# Editing a helical minibinder against DsrE

The starting design is an 85-residue minibinder that rests its first and third helices against the sulfur reduction protein DsrE from unclassified Candidatus Bathyarchaeota.

Target sequence: MRCTAFHIGDYMGKMLILLCDSPFHHESVEHAIELTRNSIEKGHEVDIYLMMDGVYNPMISQSGEPFHMESISDQIKKLVAMGAEISGCRVCMELRGISEVDLPPGIDIGGIFDLSDSIAEADVVLSLTGAN

Starting design: GSPSEEDKRYMEEAKELYARLMGDDIEEGDEEKIEKTLYKMLEVAKKSPKAKILFKVIAEMLQEIFESYFKRVVKVLEEILEELN

Backbone model:
Amino acid sequence: MRCTAFHIGDYMGKMLILLCDSPFHHESVEHAIELTRNSIEKGHEVDIYLMMDGVYNPMISQSGEPFHMESISDQIKKLVAMGAEISGCRVCMELRGISEVDLPPGIDIGGIFDLSDSIAEADVVLSLTGAN
Amino acid sequence: GSPSEEDKRYMEEAKELYARLMGDDIEEGDEEKIEKTLYKMLEVAKKSPKAKILFKVIAEMLQEIFESYFKRVVKVLEEILEELN
């Protein structure tokens, strides 16, 4: 399953990132994290909607410690602390056995109506895929 | 808000169709009803770029939900996703 990029252009204000890749497909996830951080630092609002395998990214059980690395989940928590609004698809999480106990504080579990509102309000929607 | 109010209307229509589809009356004969609703959502998506984004996400999620249970619906979703790129 792939998410595709739809529109990237000049924007001031609000960005929505659709993230479909699991933490083990690092290129697109790393790009999403960098883009979010840089955009928030420039004063933009960033929403991230986790769907499909992307719902694994915030799971607290991840550890990079055996490899002396920061986990993707820890990096996601830093984005929340910076003001990113991050939501995960409830259906996608339920199908994968993920519940609130598996997530750090600040990660919302949302439905299609929450996503619809984010799409409607976004000045740009970016769908990142693990096309390495 | 300045992206068109037309886009917002189609987004609302897509959400309402999704809510009816997921609303809980999935029983005997439901595959045909689901298929008709999905084709209505496709027509909405053709009219609005933002509705297209939303419906594409909806279709992908529904593919995962229905994969084992509604083979006819999954086939329709595959066709729709191919049309939406």

The binder's third helix lays Ile53, Leu54, Val57, Ile58, Met61 and Ile65 along a largely hydrophobic surface, flanked by polar contacts from Lys50 and Glu64. Its first helix adds Met11, Lys15 and Tyr18. All structures and binding changes here are computed predictions, not observations. Residues belong to the binder unless identified as the target's.

## Valine in place of Leu54

Does this edit favour or disfavour binding? It is predicted to disfavour it. Leu54 nestles among target Ile112, Leu115, Ser116 and Ile119; with valine, the binder has no reliable placement. The shorter side chain may fill this site poorly.

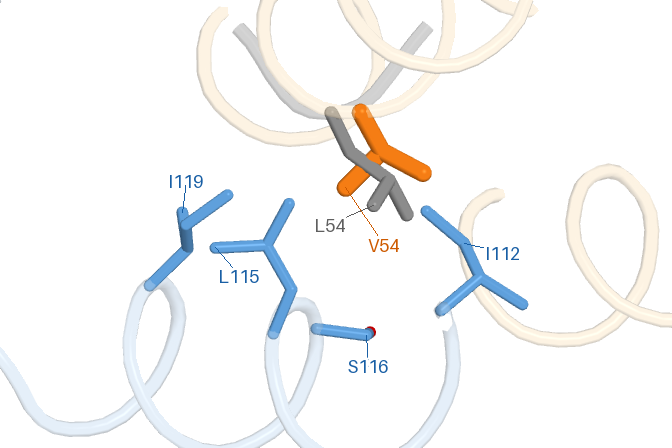
Valine in place of Leu54 near target Ile112, Leu115, Ser116 and Ile119, with the old side chain gray, the new orange and the target's residues blue. Throughout, dashed lines are the polar contacts of just the one model drawn; the text follows the consensus of the predictions, so the two can differ.

## Methionine in place of Ala19, tryptophan of Ile53, isoleucine of Val57, valine of Ile65

Weaker or stronger with these four edits? Neither, by prediction. Trp53 and Ile57 both add target Leu18 to their contacts, while Val65 only grazes target Val91 and Met19 finds no steady partner. Gains and losses may cancel, and the edits are set aside.

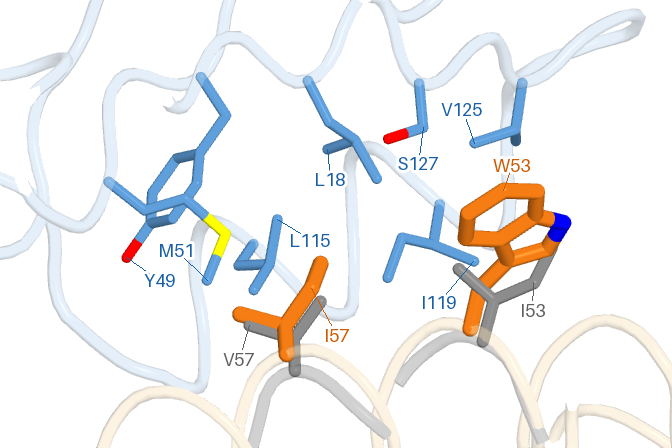
Tryptophan in place of Ile53 and isoleucine of Val57, near target Leu18, Met51 and Ile119.

## Leucine in place of Lys50, serine of Ile58

Does this pair sacrifice binding strength? No, predicted strength is preserved. Leu50 trades lysine's hydrogen bonds to the target backbone for packing against target Ile8 and Ala120, and Ser58 scarcely reaches target Ile112. New contacts with target Phe6 and Leu18 may compensate. Neither edit is kept.

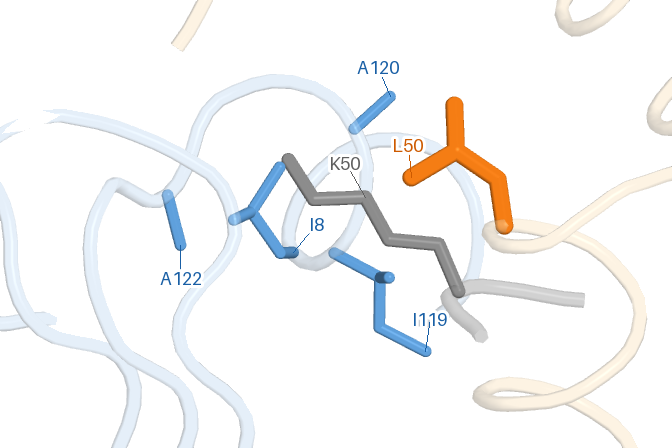
Leucine in place of Lys50, near target Ile8 and Ala120.

## Threonine in place of Leu54

Say we put threonine here: gain, loss or no real change? A predicted loss, with no dependable bound arrangement. Like valine, threonine is short and branches near the backbone, suggesting that leucine's reach or greater preference for helices matters.

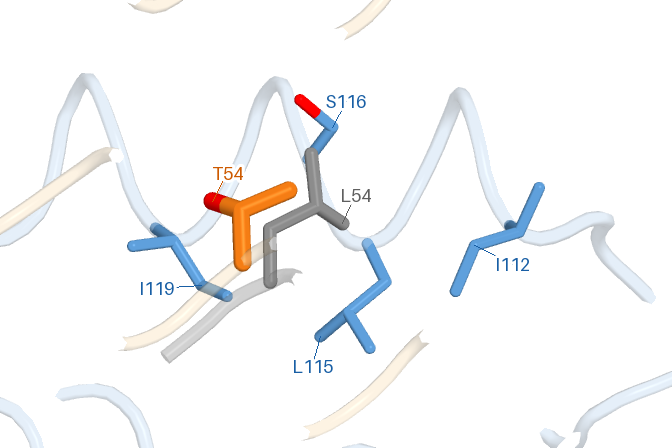
Threonine in place of Leu54, near target Leu115 and Ile119.

## Tyrosine in place of Lys56

Is this design expected to keep, gain or lose binding? Likely to keep it. Lys56 has no steady target partner, whereas tyrosine meets target Phe6. The added contact brings no advantage, so lysine stays.

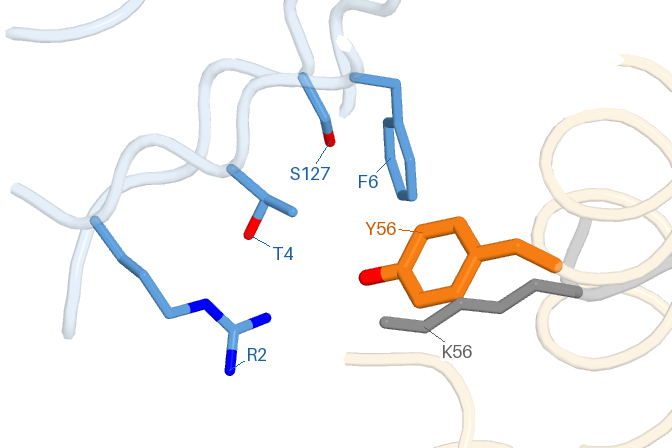
Tyrosine in place of Lys56, near target Thr4 and Phe6.

## Tyrosine in place of Lys15, histidine of Tyr18, methionine of Lys50, histidine of Glu60

Do these edits favour or disfavour binding? They disfavour it in the model, leaving the binder's position uncertain. They remove the groups behind Lys15's salt bridge to target Asp117 and Lys50's hydrogen bonds, but no single edit can be blamed.

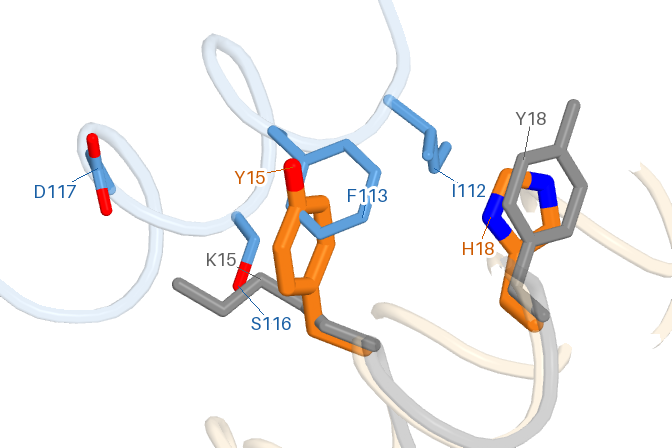
Tyrosine in place of Lys15 and histidine of Tyr18, overlaid on the earlier pose near target Ile112, Phe113 and Asp117.

## Valine in place of Ala19, phenylalanine of Lys50 and Ile53, methionine of Leu54

Is this binder weaker or stronger? Predicted weaker, with no trustworthy placement. Three neighbours of target Ile119 change together, so a disturbed fit there is plausible, even though every replacement is hydrophobic.

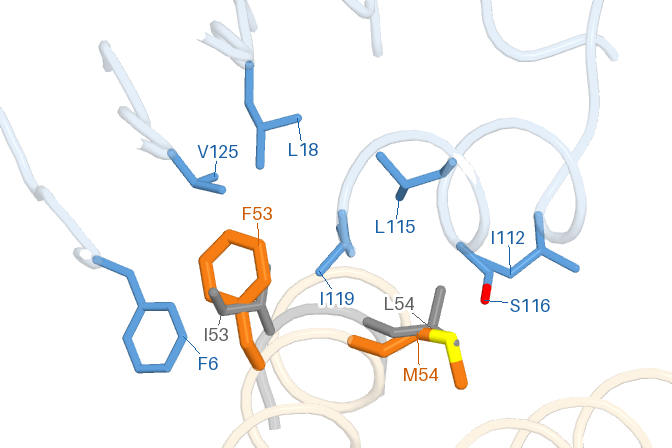
Phenylalanine in place of Ile53 and methionine of Leu54, near target Leu115, Ile119 and Val125.

## Phenylalanine in place of Lys15, tryptophan of Lys56

Do these aromatics sacrifice strength? No, computed strength holds. Phe15 gives up the salt bridge but lies against target Ile112 and Phe113, while Trp56 reaches target Leu18 and Met51. Packing may offset the lost charge pair. Neither is adopted.

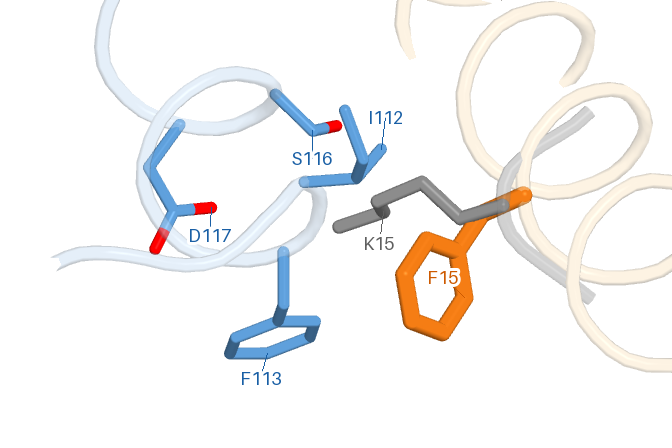
Phenylalanine in place of Lys15, near target Ile112, Phe113 and Asp117.

## Alanine in place of Lys56

Say we trim this lysine: gain, loss or no real change? No real change is predicted. Alanine merely brushes target Met1, and the position appears to tolerate small and large residues alike. The starting design remains the working design.

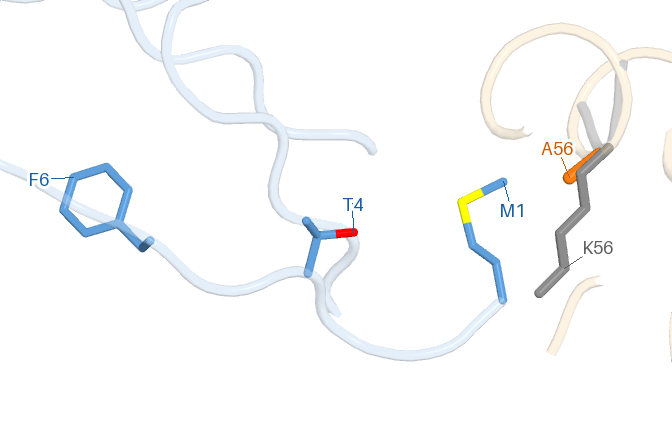
Alanine in place of Lys56, near target Met1, Thr4 and Phe6.

## Alanine in place of Val57

Should we expect binding to be kept, gained or lost? Gained, by a large predicted margin. Valine touches target Met51 and Leu115, alanine only the former, so the contacts do not explain the gain. Alanine may stabilise the helix or seat it better, although isoleucine was tolerated amid other edits. This becomes the working design.

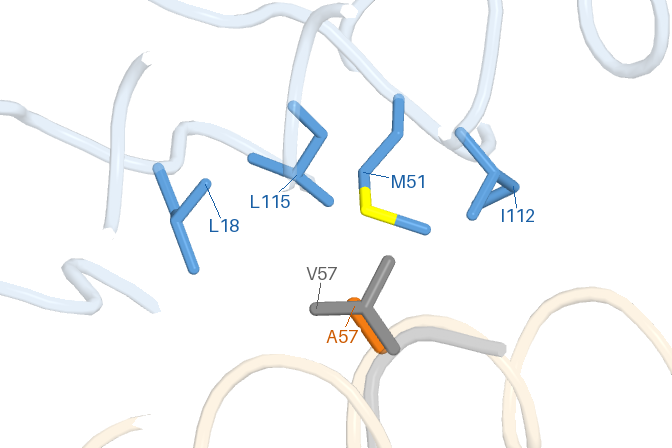
Alanine in place of Val57, near target Met51 and Leu115.

## Isoleucine in place of Met61, leucine of Ile65

Does this pair favour or disfavour binding? It is predicted to favour it. Met61 touches target Val91 and Ile112 in the working design; Ile61 sits among target Met51, Cys89, Val91 and Cys92. Leu65 loosens the contact with target Val91. A snugger fit at 61 is plausible, but neither edit is tested alone. Both carry forward.

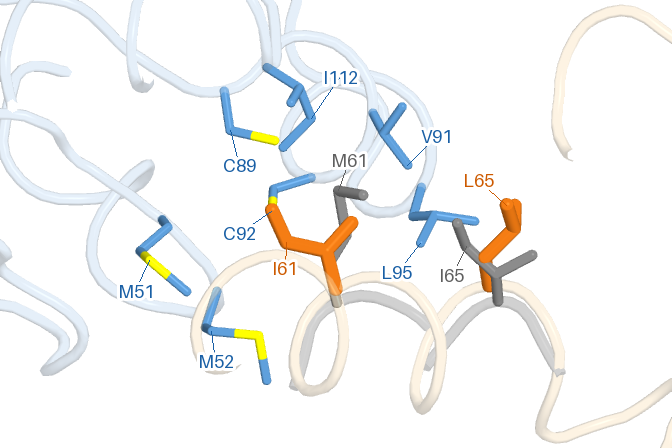
Isoleucine in place of Met61 and leucine of Ile65, near target Cys89, Val91, Cys92 and Leu95.

## Glycine in place of Lys50, histidine of Ile53

Weaker or stronger with this pair? Far weaker, by prediction, and without a reliable pose. Glycine cannot reproduce lysine's hydrogen bonds and may loosen the helix, while histidine brings polarity where isoleucine met target Ile119 and Val125. Either could contribute.

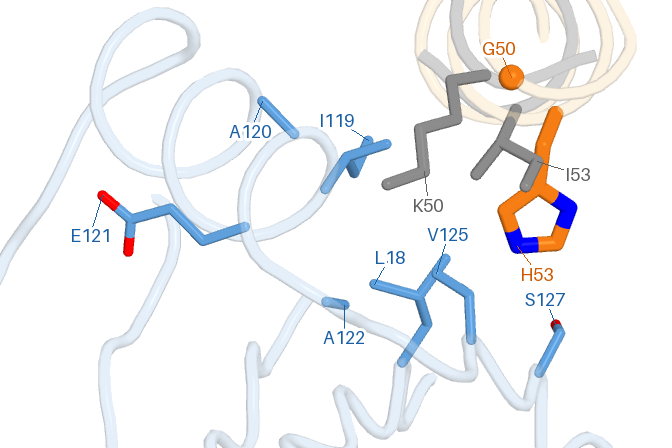
Glycine in place of Lys50 and histidine of Ile53, overlaid on the earlier pose near target Ile119, Ala122 and Val125.

## Phenylalanine in place of Glu64

Does this edit sacrifice strength? Yes, predicted strength falls sharply. Phenylalanine keeps contact with target Met52 and adds target Leu95, but forfeits the salt bridge to target Arg96. That pairing seems worth more than extra packing, despite the like charge of target Asp53 nearby.

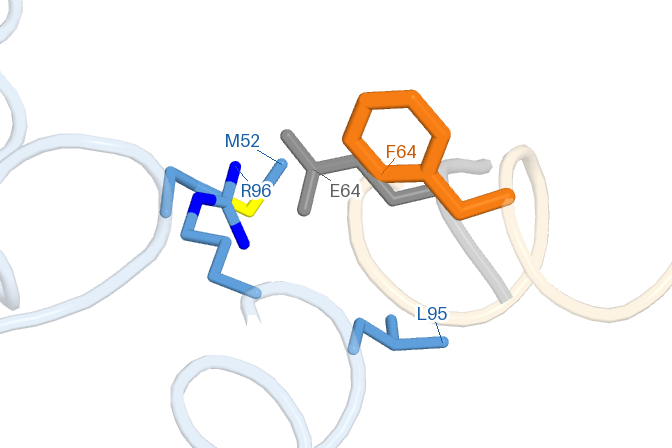
Phenylalanine in place of Glu64, near target Met52, Leu95 and Arg96.

## Glutamine in place of Tyr18

Say we introduce glutamine: gain, loss or no real change? A large predicted loss. Glutamine still touches target Ile112 and adds hydrogen bonds to its backbone and to target Ser116, yet contacts elsewhere vanish, including Ile53's with target Ile119. The new bonds may not repay losing the ring and stripping water from an amide.

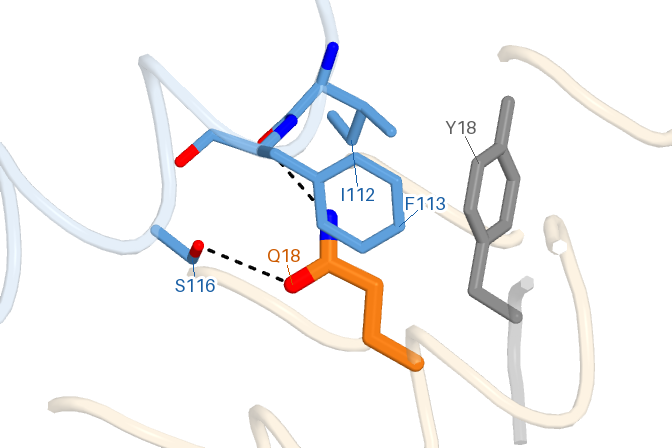
Glutamine in place of Tyr18, near target Ile112, Phe113 and Ser116.

## Methionine in place of both Leu54 and Ile61

Is this design expected to keep, gain or lose binding? Likely to lose a great deal. Leu54 and Ile61 occupy patches around target Leu115 and Val91 respectively; with methionines, no convincing pose emerges. Flexible chains may fit less well, though their separate effects are unknown.

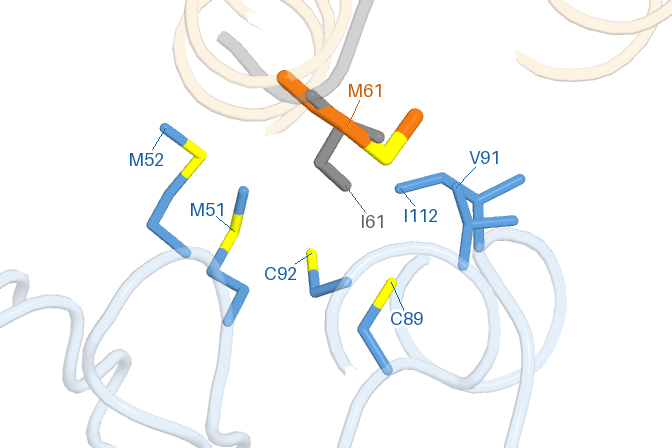
Methionine in place of Ile61, near target Met51, Cys89 and Val91.

## Leucine in place of Met11

Does leucine here favour or disfavour binding? It favours it in the model. Both side chains touch target Ile119 and Ala120, but leucine may lose less freedom on binding. Lys15 also recovers its salt bridge to target Asp117. Leu11 joins the working design.

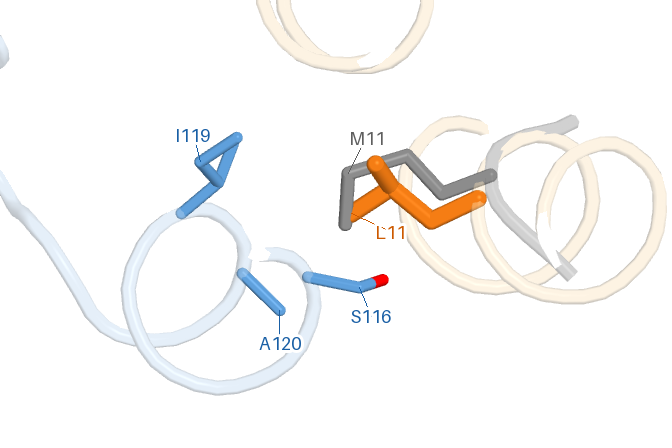
Leucine in place of Met11, near target Ile119 and Ala120.

## Threonine in place of Lys15, arginine of Ala19, alanine of Ile26, aspartate of Glu32

Weaker or stronger with these four? Predicted stronger. Thr15 loses the salt bridge but keeps target Phe113, and Arg19 leans on that ring, which alanine hardly reached. Positions 26 and 32 have no steady target contact before or after. Credit cannot be divided, and all four carry forward.

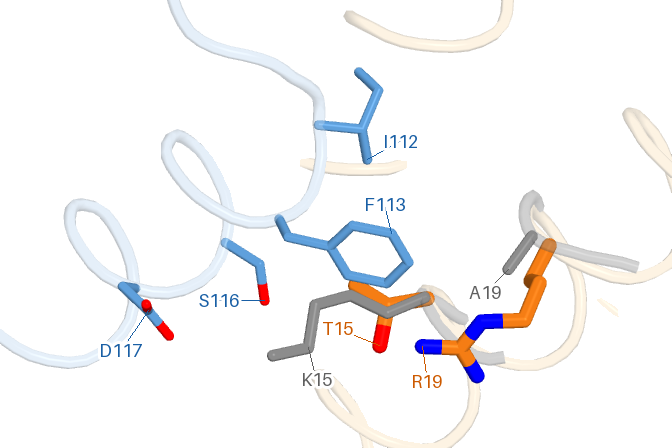
Threonine in place of Lys15 and arginine of Ala19, near target Phe113 and Asp117.

## Isoleucine in place of Ala14

Does the added bulk sacrifice strength? No, modelled strength is preserved, probably because neither residue steadily touches the target. Ile61 loses contact with target Cys89 at no evident cost. Ala14 stays.

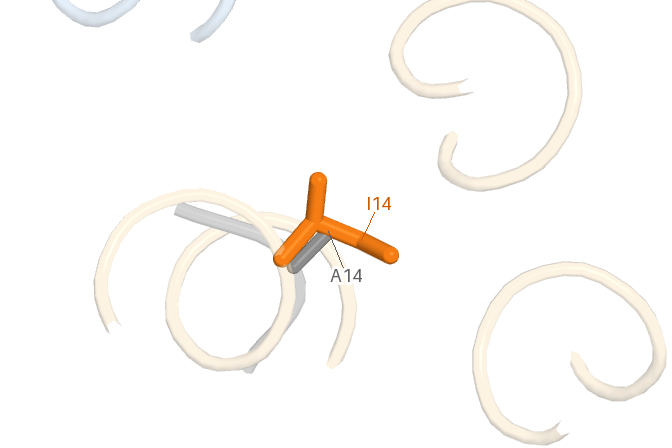
Isoleucine in place of Ala14, with no target residue close enough to draw.

## Alanine in place of Leu11 and Leu54, threonine of Arg19, aspartate of Ile61

Say we make all four edits: gain, loss or no real change? A large predicted loss, with the binder's placement unresolved. The alanines shorten two neighbours of target Ile119, threonine shortens a partner of target Phe113, and aspartate brings charge to a nonpolar patch. Any could contribute.

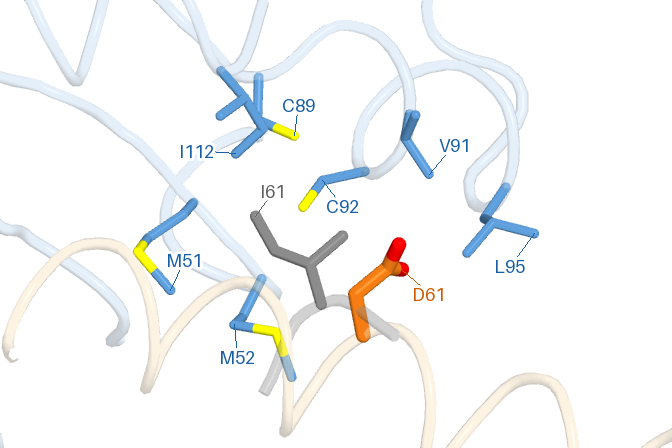
Aspartate in place of Ile61, overlaid on the earlier pose near target Met51, Val91 and Cys92.

## The final design and what DsrE wants

The best design carries Leu11, Thr15, Arg19, Ala26, Asp32, Ala57, Ile61 and Leu65. It is predicted to bind far better than the starting design, through a confidently modelled interface.

Final sequence: GSPSEEDKRYLEEATELYRRLMGDDAEEGDEDKIEKTLYKMLEVAKKSPKAKILFKAIAEILQELFESYFKRVVKVLEEILEELN

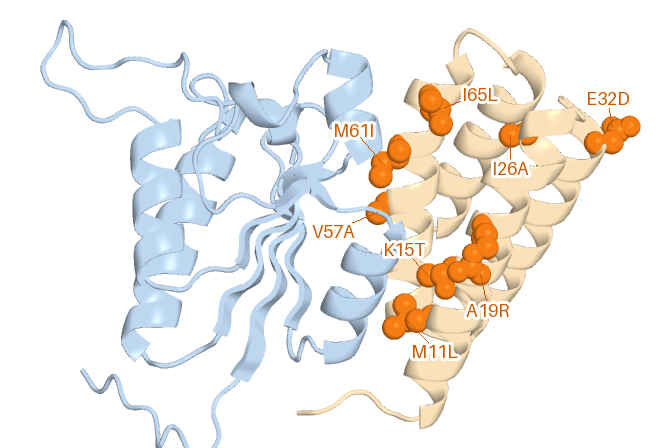
The final complex, with the target pale blue, the binder pale orange and side chains that differ from the start as orange spheres.

The predictions favour a closely fitted hydrophobic centre: leucine at 54 against target Leu115 and Ile119, small alanine at 57 against target Met51, and isoleucine at 61, introduced with Leu65, beside target Val91. On the first helix they favour leucine at 11 and tyrosine at 18. Thr15 and Arg19 around target Phe113 are supported only as part of a group.

At the edges, they favour keeping Glu64 paired with target Arg96. Lys50 hydrogen-bonds to the backbone of target Ile119, Ala120 and Ala122, though one design manages without it. Extra bulk at 14 or 56 offers no predicted benefit. The edits to avoid are short branched residues at 54, glutamine at 18, phenylalanine at 64 and, more tentatively, glycine at 50 with histidine at 53, paired methionines at 54 and 61, or charge at 61.